Q: Which surface does the binder cover? The target is an HD-GYP domain-containing protein from Bacillota, and the binder is a 64-residue minibinder.

Target: MKNLRRHMYNVAVLSRKLGSRYGLTGKEMKCLGMAAGFHDVGKKFISSSILFRKGKLTPGEYEIIKMHPVIGADILRKDGFDPAVVEAVKHHHERWDGTGYPDGLKGEEIPLYSRIISIADAYDAMVSGRPYREPVASFKAVNEIFRCSGTQFDPELVKLFLTIQKEDELVCSR

Starting binder: MTIEDVLEILDAVEEALEMYGDDDDKDVKALRSMYRRFKAELIRMIKNNGNNDDDEEIEEILER

Backbone model:
């Protein structure tokens, strides 16, 4: 499915923008880019009838989808990726408030790369659309990320994200 | 997992190798390991299908 590969590419582009603005360089940027570029690779091992269901998922189906970060991390670990890359993929669905998965990590317990990727992931999911949902305008996606600052997302990283989006609007608007 | 899924993984690994592949570090070696492993998986999947309909595409894929 081309949408998943395109999504992972878009997330890597935005994650690298965030990482650069955060001050990451050299190996850190490489690790972030690889983690972002492969963050959803585990979804290739989930049935498409579950992954792309147009209706509401059952609790059991949702539990299956929630395995993709662990599955993706295991794929990368098997081939010898840096532990920072593996952990970033494993935890990219943790939430700043500790209600995420797989481990319920809270705040700064969440790997930095995972916190960056989670913002880029959410943004692209909203603006690119999904098989079961129409895309939303960029300003609505930005507002939703702002509303989730301190709950779903690291508030300091949300500030950086907002700065990047303001700059992109000025460059692209004319 | 389908043949198309494996092809998409291989494409993503090739893109990463184009971006980083001149380095001889552990992560580039991991990318090459991933490429070999999923290419081997692709070959197994194609042979298990036992169907000649895709022979030209299969030859092209195997020569990549």
């Amino acid at each position: 499915m081309k949408n998943l590969r395109r999504h992972m590419y878009n997330v890597a582009v935005l994650s690298r923008k965030l990482g650069s603005r955060y001050g990451l360089t050299g190996k850190e940027m490489k690790c972030l880019g690889m983690a972002a570029g492969f963050h959803d690779v585990g979804k290739k091992f989930i049935s498409s009838s579950i992954l792309f269901r147009k209706g509401k998922l059952t609790p059991g189906e949702y539990e299956i989808i929630k395995m993709h970060p662990v599955i993706g991390a295991d794929i990368l670990r098997k081939d010898g990726f840096d532990p920072a890359v593996v952990e970033a993929v494993k935890h990219h669905h943790e939430r700043w408030d500790g209600t995420g998965y797989p481990d319920g990590l809270k705040g700064e317990e969440i790997p930095l790369y995972s916190r960056i990727i989670s913002i880029a992931d959410a943004y692209d999911a909203m603006v690119s659309g999904r098989p079961y949902r129409e895309p939303v305008a960029s300003f609505k996606a930005v507002n939703e990320i702002f509303r989730c600052s301190g709950t779903q997302f690291d508030p300091e990283l949300v500030k950086l994200f907002l700065t990047i989006q303001k700059e992109d609007e000025l460059v692209c608007s004319r | 997992m389908t043949i198309e899924d494996v092809l998409e993984i291989l494409d993503a690994v090739e893109e990463a190798l184009e971006m980083y592949g001149d380095d001889d570090d552990k992560d580039v070696k991991a990318l090459r390991s991933m490429y070999r492993r999923f290419k081997a998986e692709l070959i197994r999947m194609i042979k298990n299908n036992g169907n000649n309909d895709d022979d030209e595409e299969i030859e092209e894929i195997l020569e990549r």

A: Two binder helices cover a mostly helical patch, where the target's Met34, Phe38, Val41, Phe45 and Phe81 are bordered by its charged Arg5, Lys30, Lys44, Asp79 and Asp82. All structures and outcomes here are computed, not measured.

Q: If I introduce F38M into the starting design, does binding go down?

A: Yes, it is predicted to drop. The binder's Phe38, in its second helix, rests against the target's Phe45 and Ile75. Methionine makes no steady contact, suggesting that a flexible chain replaces the broad ring poorly.

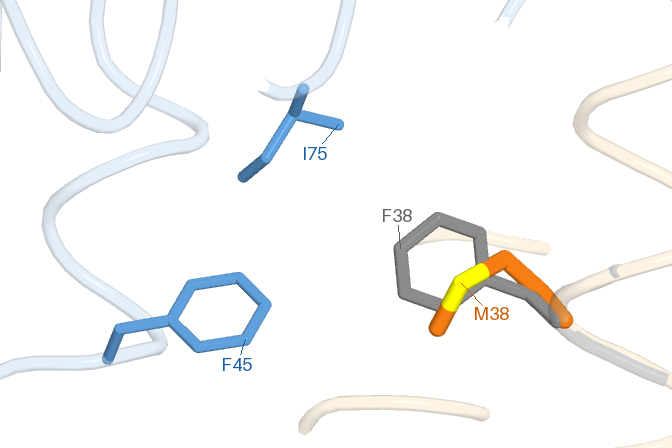
F38M beside the target's Phe45 and Ile75, with the old side chain gray, the new one orange and target residues blue. Each close-up shows one of several predicted models, with close polar atoms joined by dashes; the text follows the consensus of the predictions, so the two can differ.

Q: Compare A16T+L31F with the incumbent, our best design so far: which binds more tightly?

A: The incumbent, by a wide predicted margin. The binder's Ala16 and Leu31 both meet the target's Phe38, and Leu31 also touches its Met34 and Phe81. The mutant cannot be placed reliably. Extra bulk may crowd this patch, but either mutation could be responsible.

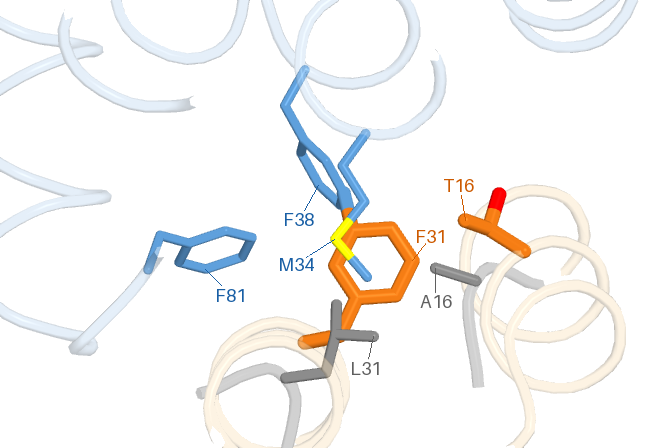
A16T+L31F with the target's Met34, Phe38 and Phe81.

Q: Does D27P+R37N compromise binding?

A: Yes, in the prediction. In the binder's second helix, Pro27 loses the aspartate's hydrogen bond to the target's Asp82 backbone. Asn37 hydrogen-bonds to the target's Asp79, but gives up arginine's salt bridge there and its bond to the target's Ile75 backbone. Either loss could matter.

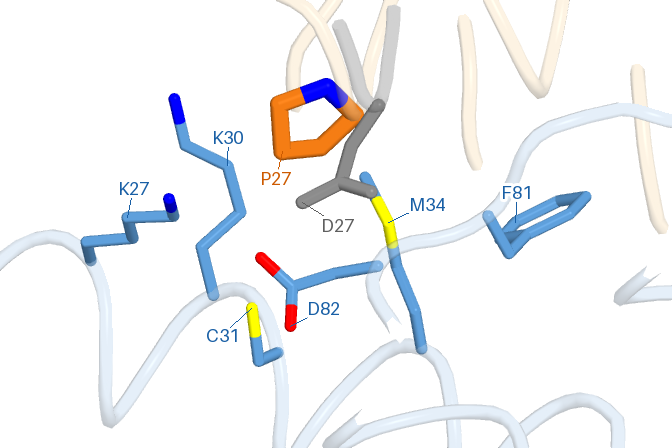
D27P near the target's Met34, Phe81 and Asp82.

Q: Does F38R hurt binding?

A: Yes, predicted binding suffers badly, and no dependable pose emerges. A charge probably suits the target's nonpolar Phe45 and Ile75 even less than methionine does.

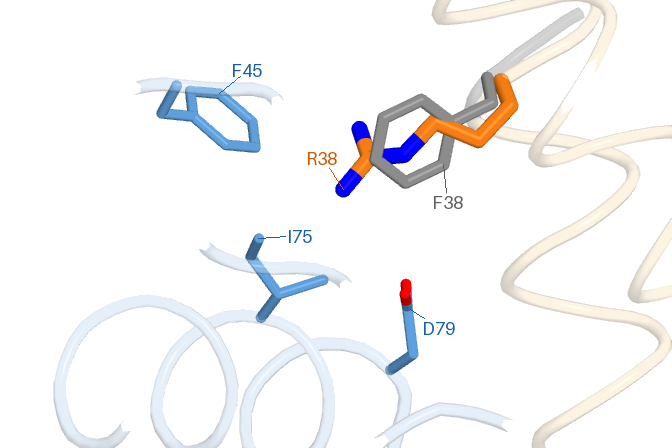
F38R with the target's Phe45, Ile75 and Asp79.

Q: If I introduce Y20V+D27R, does binding go down?

A: Yes, sharply in the model, which leaves the placement uncertain. The binder's Tyr20, in its first helix, lies against the target's Lys30 and Met34 and hydrogen-bonds to its Arg16. Valine lacks that reach and hydroxyl, while arginine brings bulk and opposite charge to binder position 27. Their effects cannot be separated.

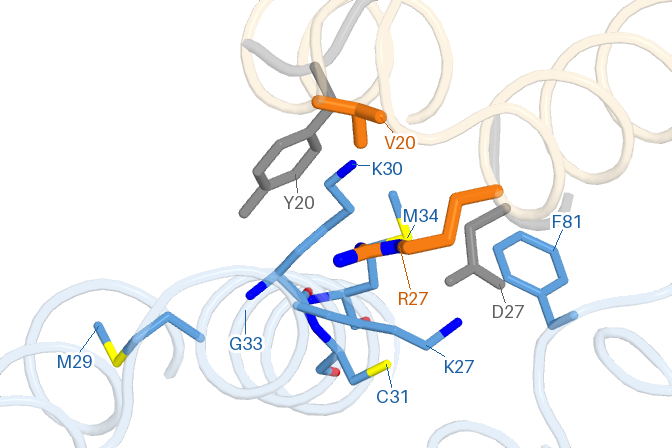
Y20V+D27R laid onto the earlier pose, near the target's Lys30, Met34 and Phe81.

Q: Which binds more tightly, D27P alone or the incumbent?

A: The incumbent is expected to. Proline still touches the target's Met34 but again lacks the bond to its Asp82 backbone. Losing that bond, or distorting the helix, may outweigh removing a negative charge near Asp82.

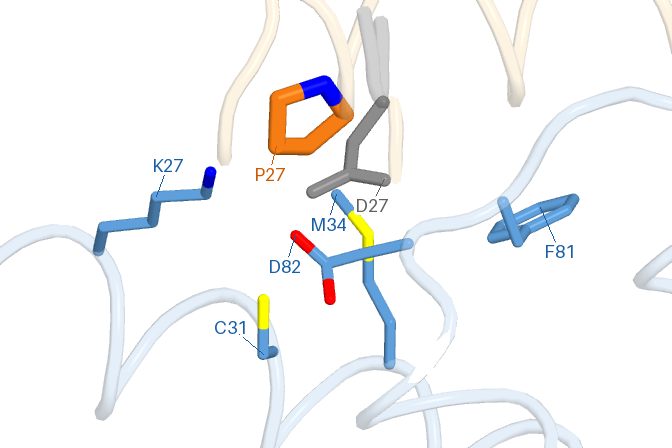
D27P with the target's Met34, Phe81 and Asp82.

Q: Does D11Q compromise binding?

A: No, it roughly matches the incumbent in the prediction. Both side chains reach from the first helix to the target's Arg5, so the charge seems dispensable here. The binder keeps Asp11.

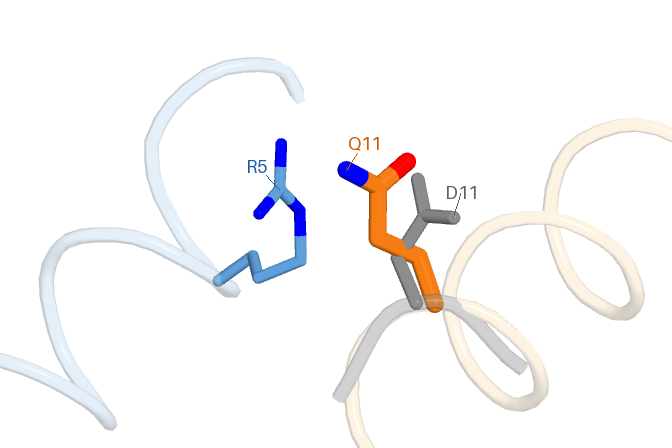
D11Q beside the target's Arg5.

Q: Does D5T hurt binding?

A: Yes, the model says it does. The binder's Asp5, early in the first helix, forms a salt bridge with the target's Lys44. Neutral threonine keeps the contact without the charge pairing, a plausible cause.

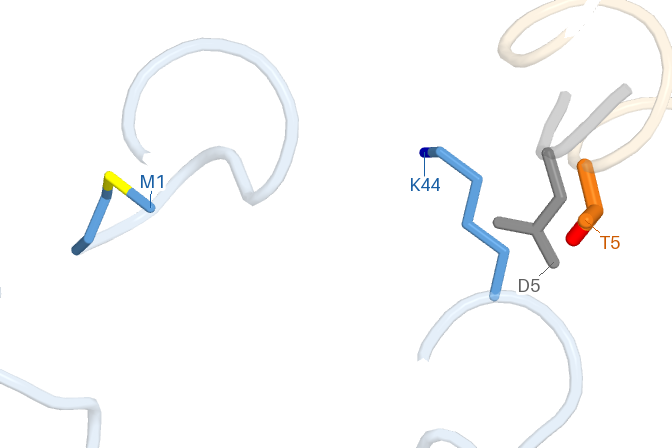
D5T with the target's Met1 and Lys44.

Q: If I introduce K26Q, does binding go down?

A: No, it is predicted to rise. The binder's Lys26, in the second helix, only grazes the target's Gly80. Glutamine hydrogen-bonds to that residue's backbone and leans against the target's Asp82, so its amide appears to fit this loop better. K26Q becomes the incumbent.

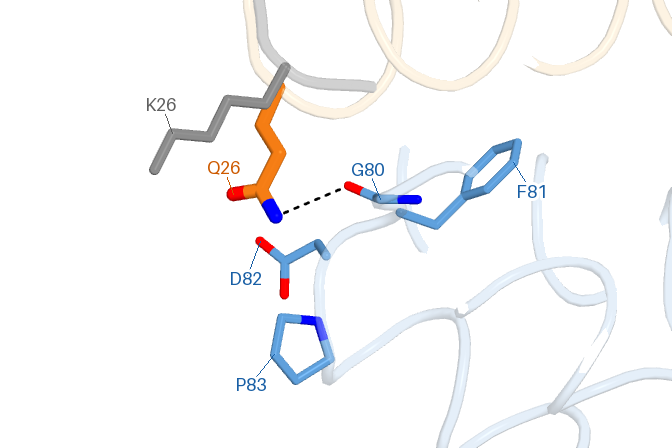
K26Q beside the target's loop from Gly80 to Pro83.

Q: Between E4M and the new incumbent, which binds more tightly?

A: The incumbent, by prediction. Neither side chain at this first-helix position holds a steady target contact, so the contacts leave the decline unexplained.

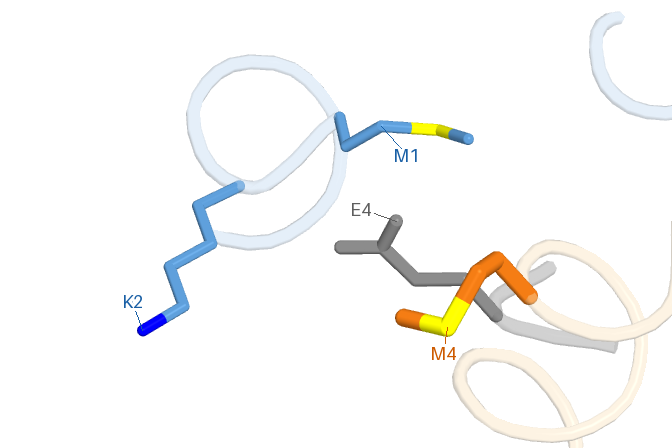
E4M with the target's Met1 and Lys2.

Q: Does A12M compromise binding?

A: No, it is a predicted improvement. The binder's Ala12, midway along the first helix, touches only the target's Phe38. Methionine also reaches its Arg5 and Met8, probably filling nonpolar space that alanine leaves open. A12M joins K26Q in the incumbent.

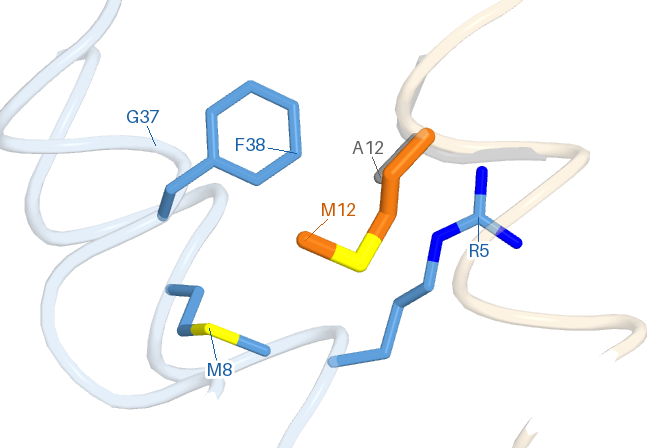
A12M among the target's Arg5, Met8, Gly37 and Phe38.

Q: Does E8D hurt binding?

A: No, computed binding is essentially unchanged. The shorter acid keeps this first-helix position's salt bridge with the target's Lys44, so either length seems adequate. The binder retains Glu8.

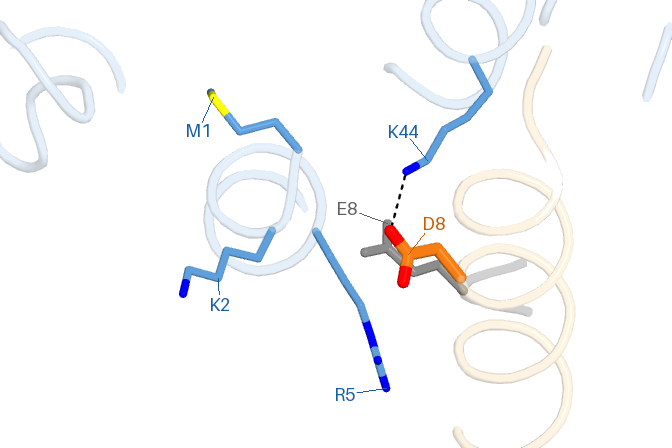
E8D with the target's Met1, Arg5 and Lys44.

Q: If I introduce S33P, does binding go down?

A: Yes, the predicted drop is large. The binder's Ser33 hydrogen-bonds to the target's Asp79, which proline scarcely reaches. Proline also lacks a backbone NH and may disturb the second helix.

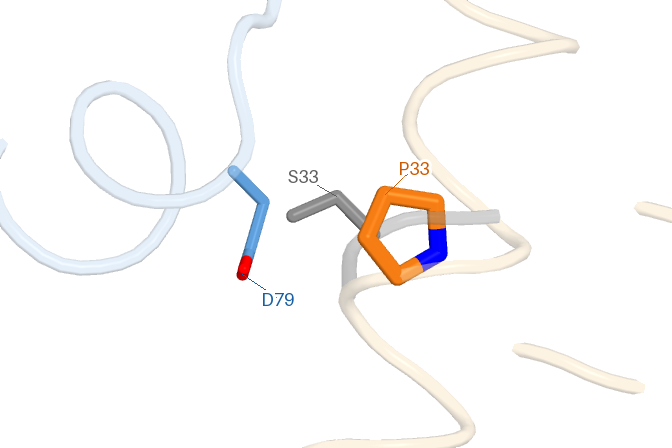
S33P beside the target's Asp79.

Q: Compare V13S+M34R with the incumbent: which binds more tightly?

A: The incumbent is predicted to be far ahead, and the mutant finds no reliable pose. The binder's Val13 and Met34, one from each helix, meet the target's Phe38, and the methionine also contacts its Leu76, Asp79 and Phe81. Polar replacements probably suit this largely greasy patch poorly, though neither is tested alone.

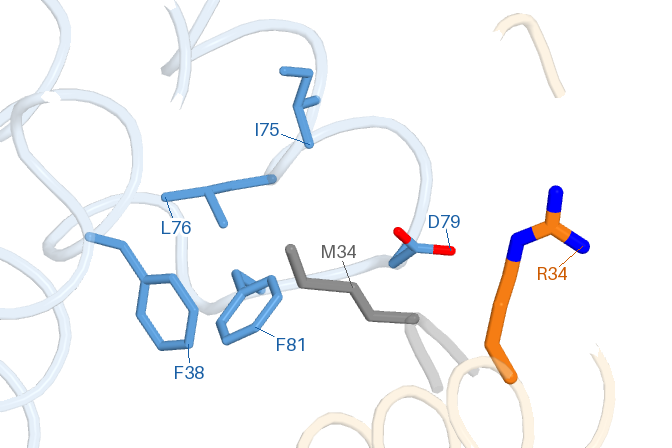
M34R laid onto the earlier pose, near the target's Phe38, Leu76, Asp79 and Phe81.

Q: Does E15F+D27N compromise binding?

A: No, predicted binding improves. In the binder's first helix, Phe15 trades glutamate's salt bridge with the target's Arg5 for packing against its Arg5, Met8 and Tyr9. The binder's Asn27 keeps the bond to the target's Asp82 backbone while removing the like charge nearby. Either could help, and both enter the incumbent, although the binder's Asp5 loses its salt bridge.

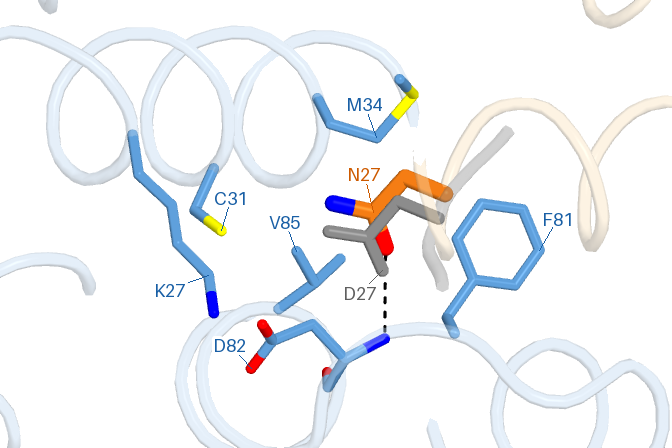
D27N with the target's Met34, Phe81 and Asp82.

Q: Does M1L+D11T hurt binding?

A: Yes, according to the model. At the binder's tip, Leu1 keeps methionine's contact with the target's Phe45 and adds one with its Lys44. The binder's Asp11 now forms a salt bridge with the target's Arg5, a residue threonine no longer contacts. That loss may matter, since the tolerated glutamine still touched Arg5, but the leucine could also contribute.

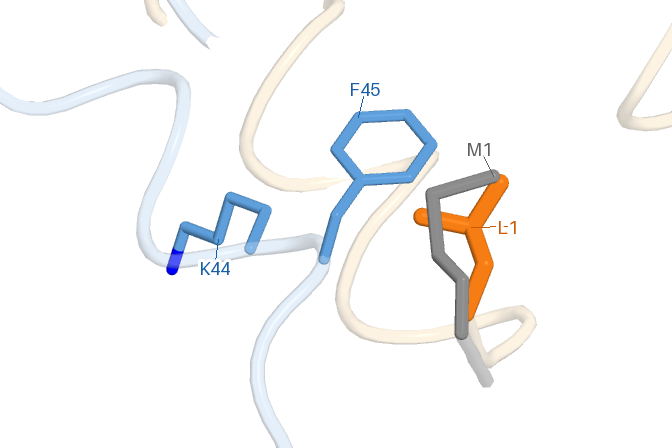
M1L with the target's Lys44 and Phe45.

Q: Which design comes out best overall?

A: The one carrying A12M+E15F+K26Q+D27N, predicted to bind far better than the start, with a confidently modelled interface.

Final binder: MTIEDVLEILDMVEFALEMYGDDDDQNVKALRSMYRRFKAELIRMIKNNGNNDDDEEIEEILER

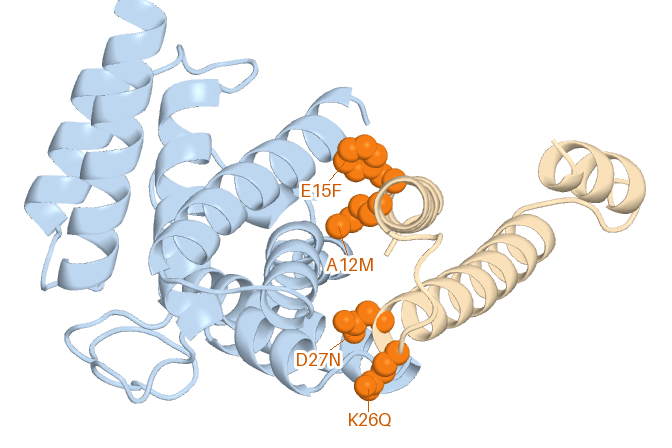
The final complex, with the target pale blue, the binder pale orange and side chains changed from the start as orange spheres.

Q: What does this target want from a binder?

A: The predictions favor a nonpolar center. The binder's Met12, Val13, Ala16, Leu31 and Met34 gather around the target's Phe38, with the longer side chain rewarded at position 12. An aromatic ring at binder position 38 suits the target's Phe45 and Ile75. The binder's Phe15 extends the packing toward the target's Tyr9, though its benefit is seen only together with D27N.

Around that center, the predictions favor polar partners. The binder's Gln26 and Asn27 bond to the backbone of the target's Gly80 and Asp82, and its Ser33 and Arg37 engage the target's Asp79. Acids at binder positions 5 and 8 suit the target's Lys44, and aspartate or glutamine at binder position 11 reaches the target's Arg5.

They disfavor proline at binder positions 27 and 33 and arginine on the nonpolar patch. Paired mutations also caution against enlarging the binder's Ala16 and Leu31 together, or replacing its Tyr20 with valine alongside D27R.